Single substitutions in a minibinder against Blastochloris tepida ferredoxin

Target ferredoxin: MPNVTFSSPRLHKDVTVYAVAGDRGTVLALAQKNSIPIPFDCQNGECASCLIEVVPLSDKTMGMDLTEKEKTVLKSLGKITPEEIARAENDDIPPRFRLACQMIVRDQDILVRFSGEPGGA

Starting binder, 94 residues: DDNIVYESVTVYVLPEDGSPQRRLSLSTRGPSEGELTAEPGALLIAQARDKNGQVETIVGRVPEPITIRMAHRLEEDPSQARAVMAAAERLRNQ

Folding the sequences together gives this model.
Amino acid sequence: MPNVTFSSPRLHKDVTVYAVAGDRGTVLALAQKNSIPIPFDCQNGECASCLIEVVPLSDKTMGMDLTEKEKTVLKSLGKITPEEIARAENDDIPPRFRLACQMIVRDQDILVRFSGEPGGA
Amino acid sequence: DDNIVYESVTVYVLPEDGSPQRRLSLSTRGPSEGELTAEPGALLIAQARDKNGQVETIVGRVPEPITIRMAHRLEEDPSQARAVMAAAERLRNQ
């Protein structure tokens, strides 16, 4: 069962939650269920409002869910490089920045950081 | 805080310049000895697990060089994990 830690200037302390089997949705959905104020607007990967920084905290990887739609948004923000895309696609290593509405919670411990401003880090 | 008994602690250092993260772990069950330095601007992430499986994670930005040293198994010196978590908390609260 993965532990997801949220860290942000909008939180008075870091918050660690467990993703239960029935809640293996997006990082944004997990945050909302736990009252973590990740900004959002579209929730379908077409905007940058839910931008997060992701740090893996275990050596386990469970596959990559990076789509062309998300890559397009991240490229437009200057938040993803070709090297990161290649590593994600070839080695299942997540890029540093993701859209919380598109990133699926996997069986991997992660740290999620967000600024509290839409589209910011 | 003095009452918390951790079974393991892991420290991650995430360099600001994008270099690979580094980690150092200590647990009750295996030898874990090591030293981890963190440079200014890096993110220090301390994650500890207690005997009930509950996880505490503390994240802080490093303002000046810090060295984390782990020299004993936690069963020999449990205070090492508490010291690491306290150090991370000081970084977070600055």
């Amino acid at each position: 069962m993965p532990n997801v830690t949220f860290s942000s200037p909008r939180l008075h302390k870091d918050v660690t939650v467990y993703a239960v089997a029935g809640d293996r949705g997006t990082v944004l959905a997990l945050a909302q269920k736990n009252s973590i104020p990740i900004p959002f607007d579209c929730q379908n990967g077409e905007c940058a409002s839910c931008l997060i920084e992701v740090v893996p905290l275990s050596d386990k990887t469970m596959g990559m869910d990076l789509t062309e739609k998300e890559k397009t948004v991240l490229k437009s923000l200057g938040k993803i490089t070709p090297e990161e895309i290649a590593r994600a696609e070839n080695d299942d290593i997540p890029p540093r920045f993701r859209l919380a509405c598109q990133m699926i919670v996997r069986d991997q411990d992660i740290l999620v950081r967000f600024s509290g401003e839409p589209g910011g880090a | 805080d003095d009452n918390i008994v951790y079974e393991s602690v892991t420290v991650y250092v995430l360099p600001e310049d994008g270099s690979p993260q580094r980690r150092l772990s200590l647990s009750t069950r295996g030898p874990s000895e090591g030293e981890l330095t963190a440079e200014p601007g890096a993110l220090l992430i301390a994650q500890a697990r207690d005997k009930n499986g509950q996880v505490e994670t503390i994240v802080g930005r490093v303002p000046e060089p810090i060295t984390i040293r782990m020299a004993h198994r936690l069963e020999e010196d449990p205070s090492q994990a508490r010291a690491v978590m306290a150090a991370a908390e000081r970084l977070r609260n600055q």

The site spans target strands bearing N3, T5, V55, L111 and R113, and loops around target D14 and L57. The binder meets it mainly with strands 1, 4 and 5, while its helix supplies R92. All structures and outcomes are computed rather than measured, with each substitution's effect inferred from the predicted interface. Each candidate is made from, and compared with, the best design so far, termed the incumbent.

1. Relative to the starting design, L43E gives a poorer predicted binder. Binder L43, on strand 4, rests against target R113. Glutamate could in principle pair with that arginine, but the variant cannot be placed reliably, suggesting that leucine's nonpolar surface suits the position better.

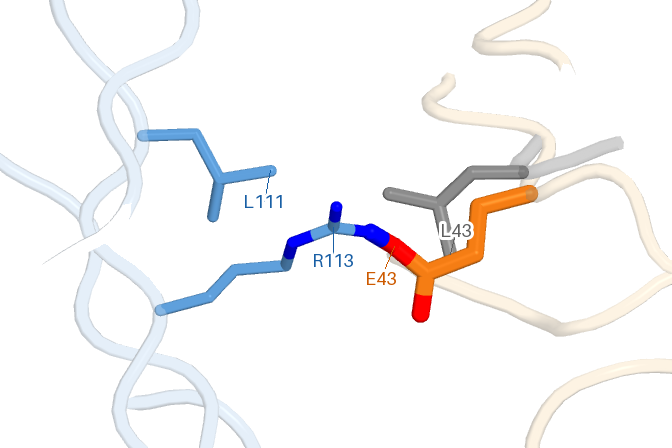
Binder L43E beside target L111 and R113, with the old side chain gray, the new one orange and target residues blue. In every panel, a dashed line is a polar contact in that particular model; the description keeps to bonds found in a majority of the models.

2. Q54I produces weaker predicted binding. Binder Q54, on strand 5, has no persistent target contact, yet replacing its polar amide with a branched hydrocarbon leaves the binding mode uncertain. The contacts do not explain this.

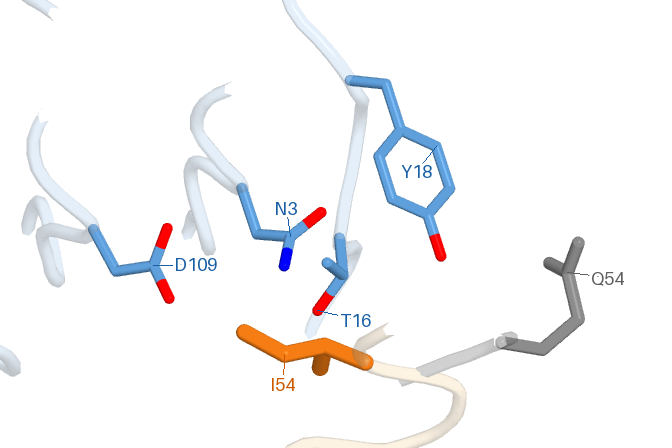
Binder Q54I, laid onto the earlier design's pose, with target N3, T16, Y18 and D109.

3. Modelled binding improves after V59A, which is carried forward. On binder strand 5, alanine keeps the backbone hydrogen bond to target D14 and the contact with target L111, but no longer presses against D14. The smaller side chain may let the chains settle closer: binder I45 now reaches target V55, and binder Q54 and R92 gain hydrogen bonds to target Y18 and the target L11 backbone, respectively.

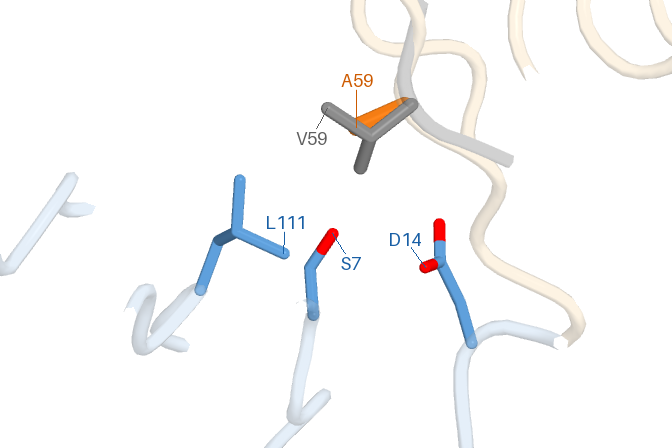
Binder V59A with target S7, D14 and L111.

4. Once R92F is introduced, the predicted interaction weakens. From the binder helix, R92 forms a salt bridge with target D14, lies against target K13 and D14, and hydrogen-bonds to the target L11 backbone. Phenylalanine has neither the charge nor the donor groups and finds no lasting contact. A new salt bridge between binder R61 and target E53 apparently fails to compensate.

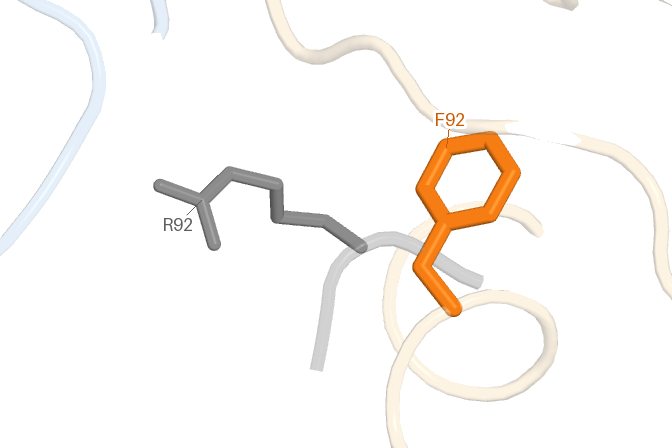
Binder R92F, with the old binder laid onto the new pose and no target residue near enough to draw.

5. The V55H variant is predicted to be a weaker binder than the incumbent. On binder strand 5, histidine preserves valine's contact with target N3 and adds a hydrogen bond to it. However, target Y18 loses its hydrogen bonds to both the backbone at this position and binder Q54, so the larger ring may displace this stretch of strand.

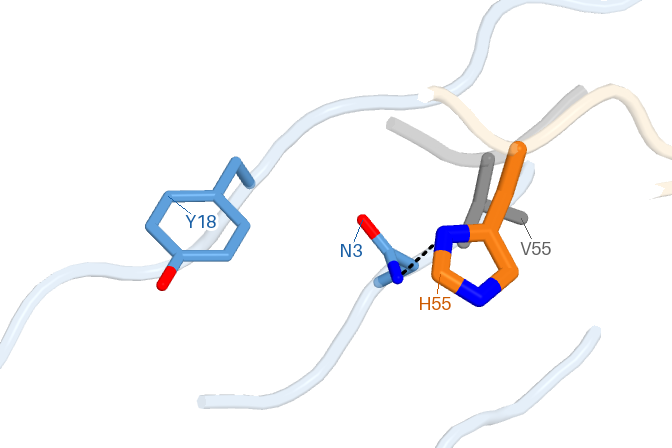
Binder V55H with target N3 and Y18.

6. Following L43W, the design is expected to bind far less tightly. Whereas binder L43 sits against target R113, the tryptophan variant has no dependable placement. Its ring is probably too bulky, and together with L43E this suggests that both size and polarity matter here.

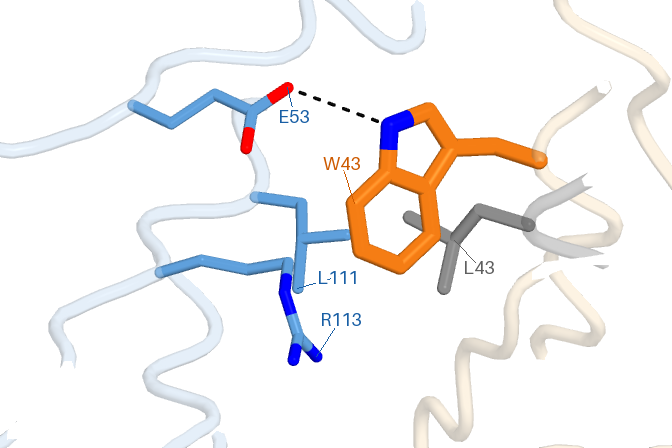
Binder L43W with target E53, L111 and R113.

7. Relative to the incumbent, L14Q gives a far better predicted binder and is retained alongside V59A. Both side chains, on binder strand 1, lie against target V55, and binder Q54 loses its hydrogen bond to target Y18, so the contacts do not account for the gain. An amide may suit the surroundings, which include the charged target E53, better than leucine does.

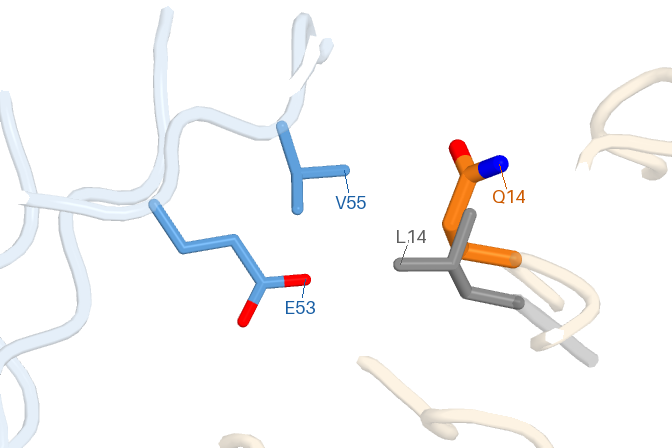
Binder L14Q with target E53 and V55.

8. T57A produces tighter computed binding and joins the incumbent. This binder strand 5 residue gives up a hydrogen bond to target T5 but still touches it, and gains a backbone hydrogen bond to target T16. Binder Q47 also acquires a hydrogen bond to target D109. A closer backbone approach plausibly outweighs the lost hydroxyl.

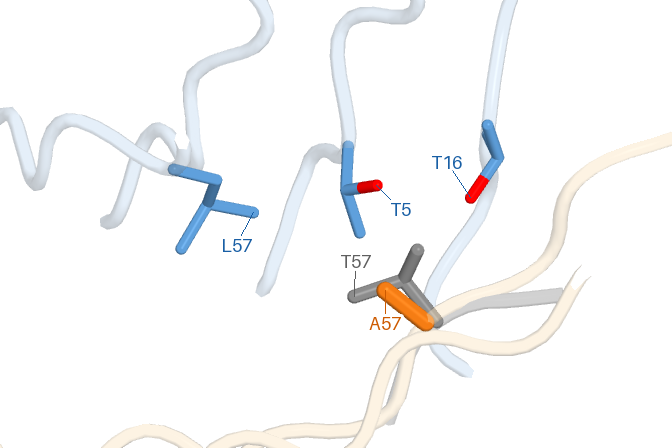
Binder T57A with target T5, T16 and L57.

9. Predicted binding deteriorates sharply after Y12Q. Binder Y12, on strand 1, lies against target L57 and hydrogen-bonds to its backbone. Glutamine still touches that leucine, as binder Q47 now does, but bonds instead to the target P56 backbone. Binder Q21 loses its own bond to that proline, and binder I45 parts from target V55. Tyrosine's ring and reach may hold this region in register.

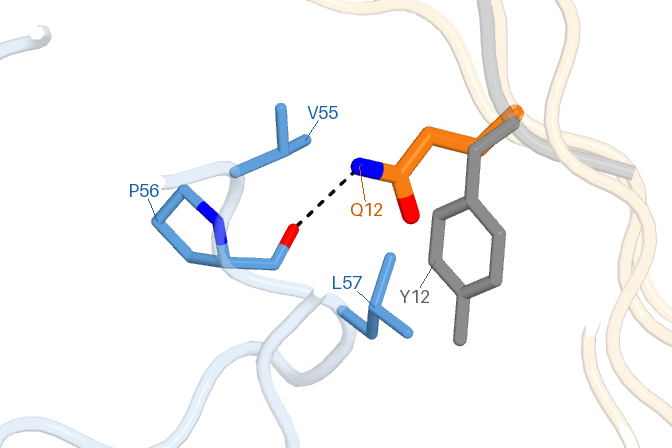
Binder Y12Q with target V55, P56 and L57.

10. Once Q47N is introduced, the modelled interaction weakens greatly. Binder Q47, on strand 4, hydrogen-bonds to target D109; asparagine, one methylene shorter, seems unable to reach and only grazes target L57. The bond from binder A57 to target T16 and the contact of binder I45 with target V55 also disappear, although binder R61 pairs with target E53.

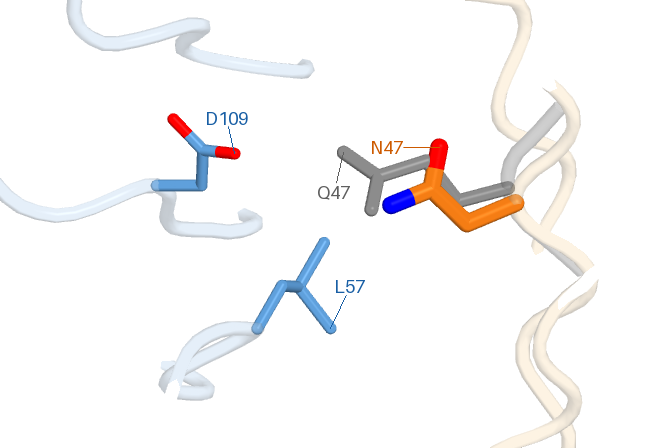
Binder Q47N with target L57 and D109.

11. The I45V variant is predicted to bind about as well as the incumbent, which stands. On binder strand 4, either side chain meets target V55, L57 and L111, so valine appears sufficient for this hydrophobic patch. Added contacts, binder Q47 with target L57 and binder R61 with target E53, bring no evident net benefit.

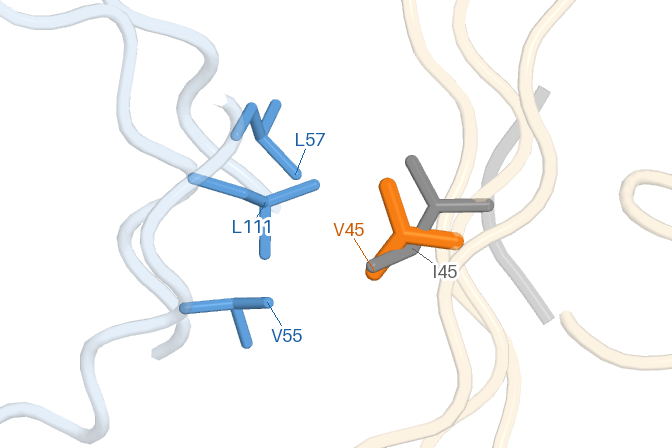
Binder I45V with target V55, L57 and L111.

12. Following A57I, the design is expected to bind much less tightly. Isoleucine still touches target T5, but the backbone hydrogen bond to target T16 is lost, and binder Q47 and V55 disengage from target D109 and N3, respectively. Since threonine also fares worse than alanine, a larger, β-branched side chain here probably holds the strands apart.

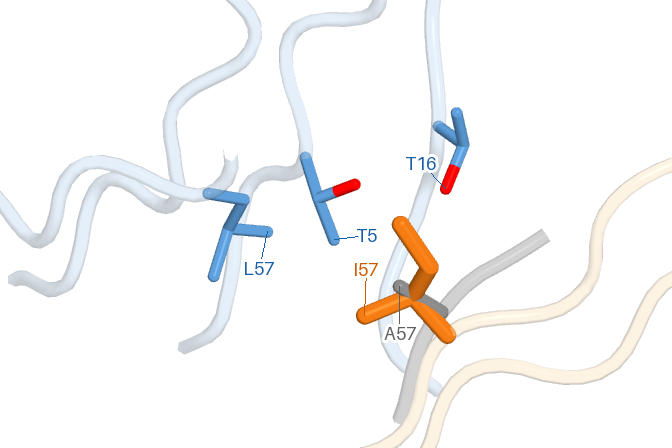
Binder A57I with target T5, T16 and L57.

13. Relative to the incumbent, R23N gives a roughly equivalent predicted binder and is not adopted. Binder R23, on strand 2, forms a salt bridge with target D59, whereas asparagine has no stable partner. The ion pair seems to contribute little, as is common where water competes for the charges.

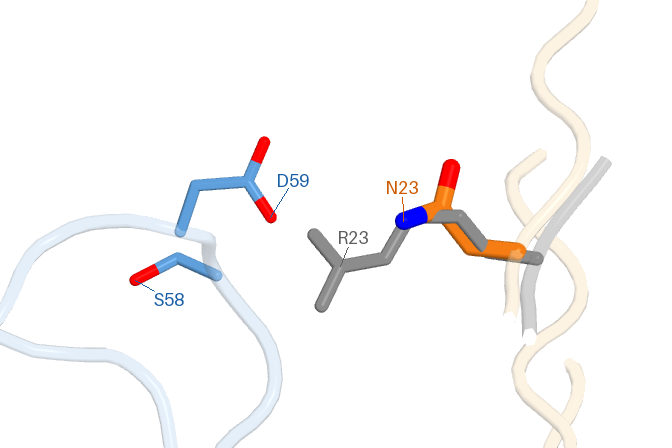
Binder R23N with target S58 and D59.

14. E56K leaves computed binding essentially unaltered. Glutamate and lysine at this binder strand 5 position both merely brush target T16, which may explain why charge reversal is tolerated.

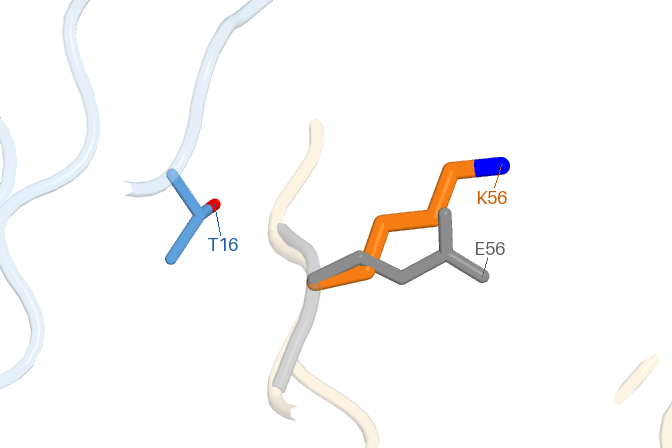
Binder E56K with target T16.

15. Predicted binding remains comparable after A38V. Neither side chain, on binder strand 3, engages the target consistently. Binder I45 loses contact with target V55 at no apparent cost, suggesting that this loss alone does not explain candidates 9 and 10.

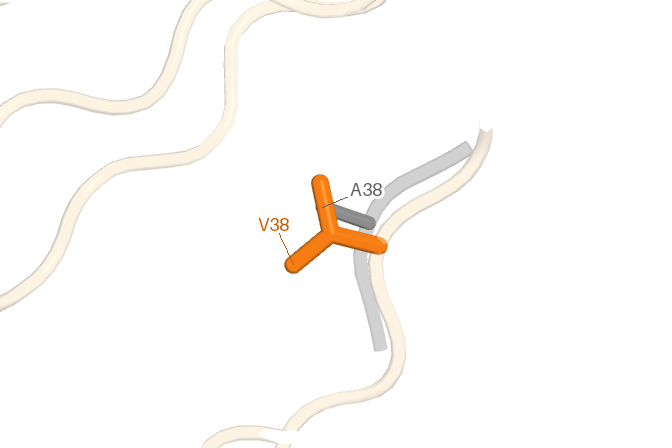
Binder A38V, with no target residue near enough to draw.

16. Once E56R is introduced, the modelled interaction persists largely unchanged. Arginine, like glutamate and lysine, only skims target T16, supporting the inference that charge matters little at this binder position.

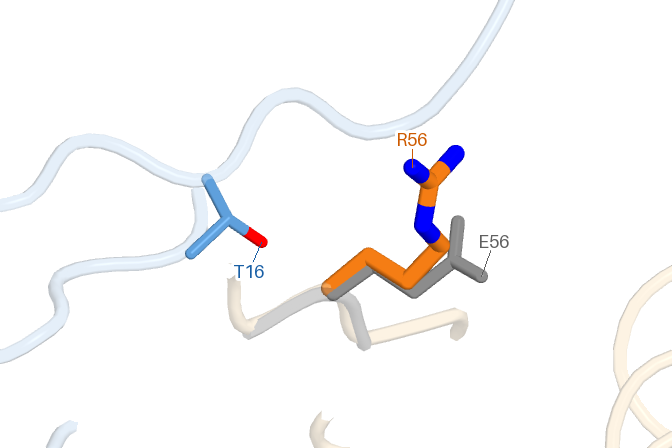
Binder E56R with target T16.

17. The Q47D variant is predicted to be a far weaker binder than the incumbent. Aspartate loses the hydrogen bond to target D109 and makes only marginal contact with target L57. Binder A57 again loses its bond to target T16, while binder R61 pairs with target E53. Repulsion from target D109 may contribute, but neutral asparagine also fares badly, pointing to insufficient length.

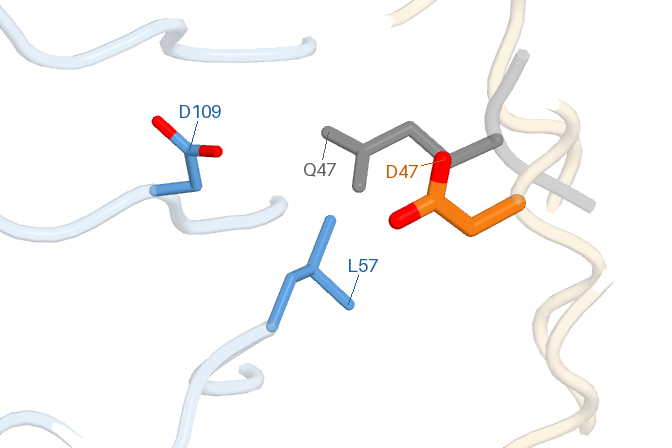
Binder Q47D with target L57 and D109.

18. Following E16M, the design is expected to bind about as tightly as the incumbent. Binder E16, in a loop, makes a backbone hydrogen bond to target R96, which methionine scarcely contacts. That bond is either dispensable or perhaps offset by new packing of binder V55 against target T16.

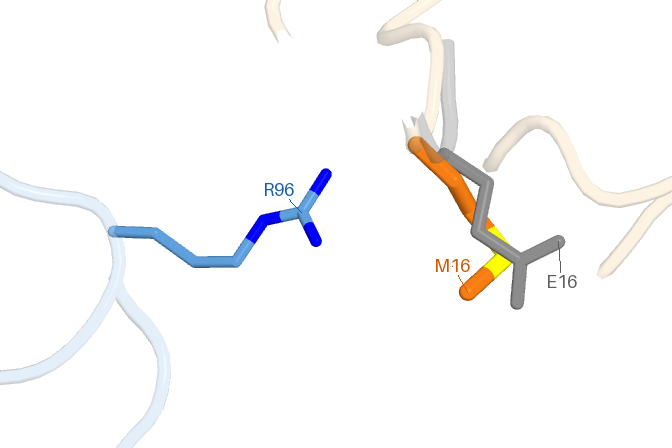
Binder E16M with target R96.

19. Relative to the incumbent, I58T gives a comparable predicted binder and is not adopted. Both side chains, on binder strand 5, make only glancing contact with target D14, so the interface seems indifferent to the added polarity.

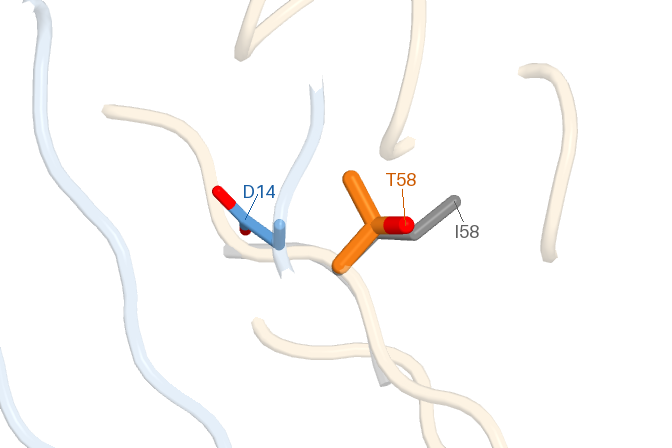
Binder I58T with target D14.

The best design overall is candidate 8, which carries L14Q, T57A and V59A. It is predicted to bind far better than the starting design, and its interface is modelled with confidence.

Final binder: DDNIVYESVTVYVQPEDGSPQRRLSLSTRGPSEGELTAEPGALLIAQARDKNGQVEAIAGRVPEPITIRMAHRLEEDPSQARAVMAAAERLRNQ

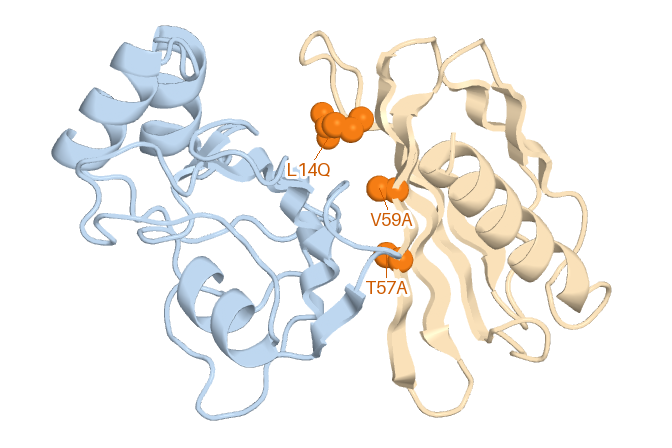
The final complex, with the target pale blue, the binder pale orange and side chains that differ from the start as orange spheres.

Against this target, the predictions favor small side chains at binder positions 57 and 59, where alanines accompany backbone hydrogen bonds to target T16 and D14. They favor binder Q14 against target V55, and a side chain with glutamine's reach at binder position 47 for target D109. Nonpolar contact comes from binder Y12 against target L57, isoleucine or valine at binder position 45 over target V55, L57 and L111, binder L43 against target R113, and binder V55 against target N3. Binder R92 supplies a positive charge for target D14 and hydrogen bonds to the backbone of target S8, L11 and H12.

In the binder, the predictions disfavor β-branched residues at 57 and 59, shorter polar residues at 47, glutamine at 12, glutamate or tryptophan at 43, isoleucine at 54, histidine at 55 and phenylalanine at 92. Binder positions 16, 23, 38, 56 and 58 tolerate the substitutions tried, without predicted gain.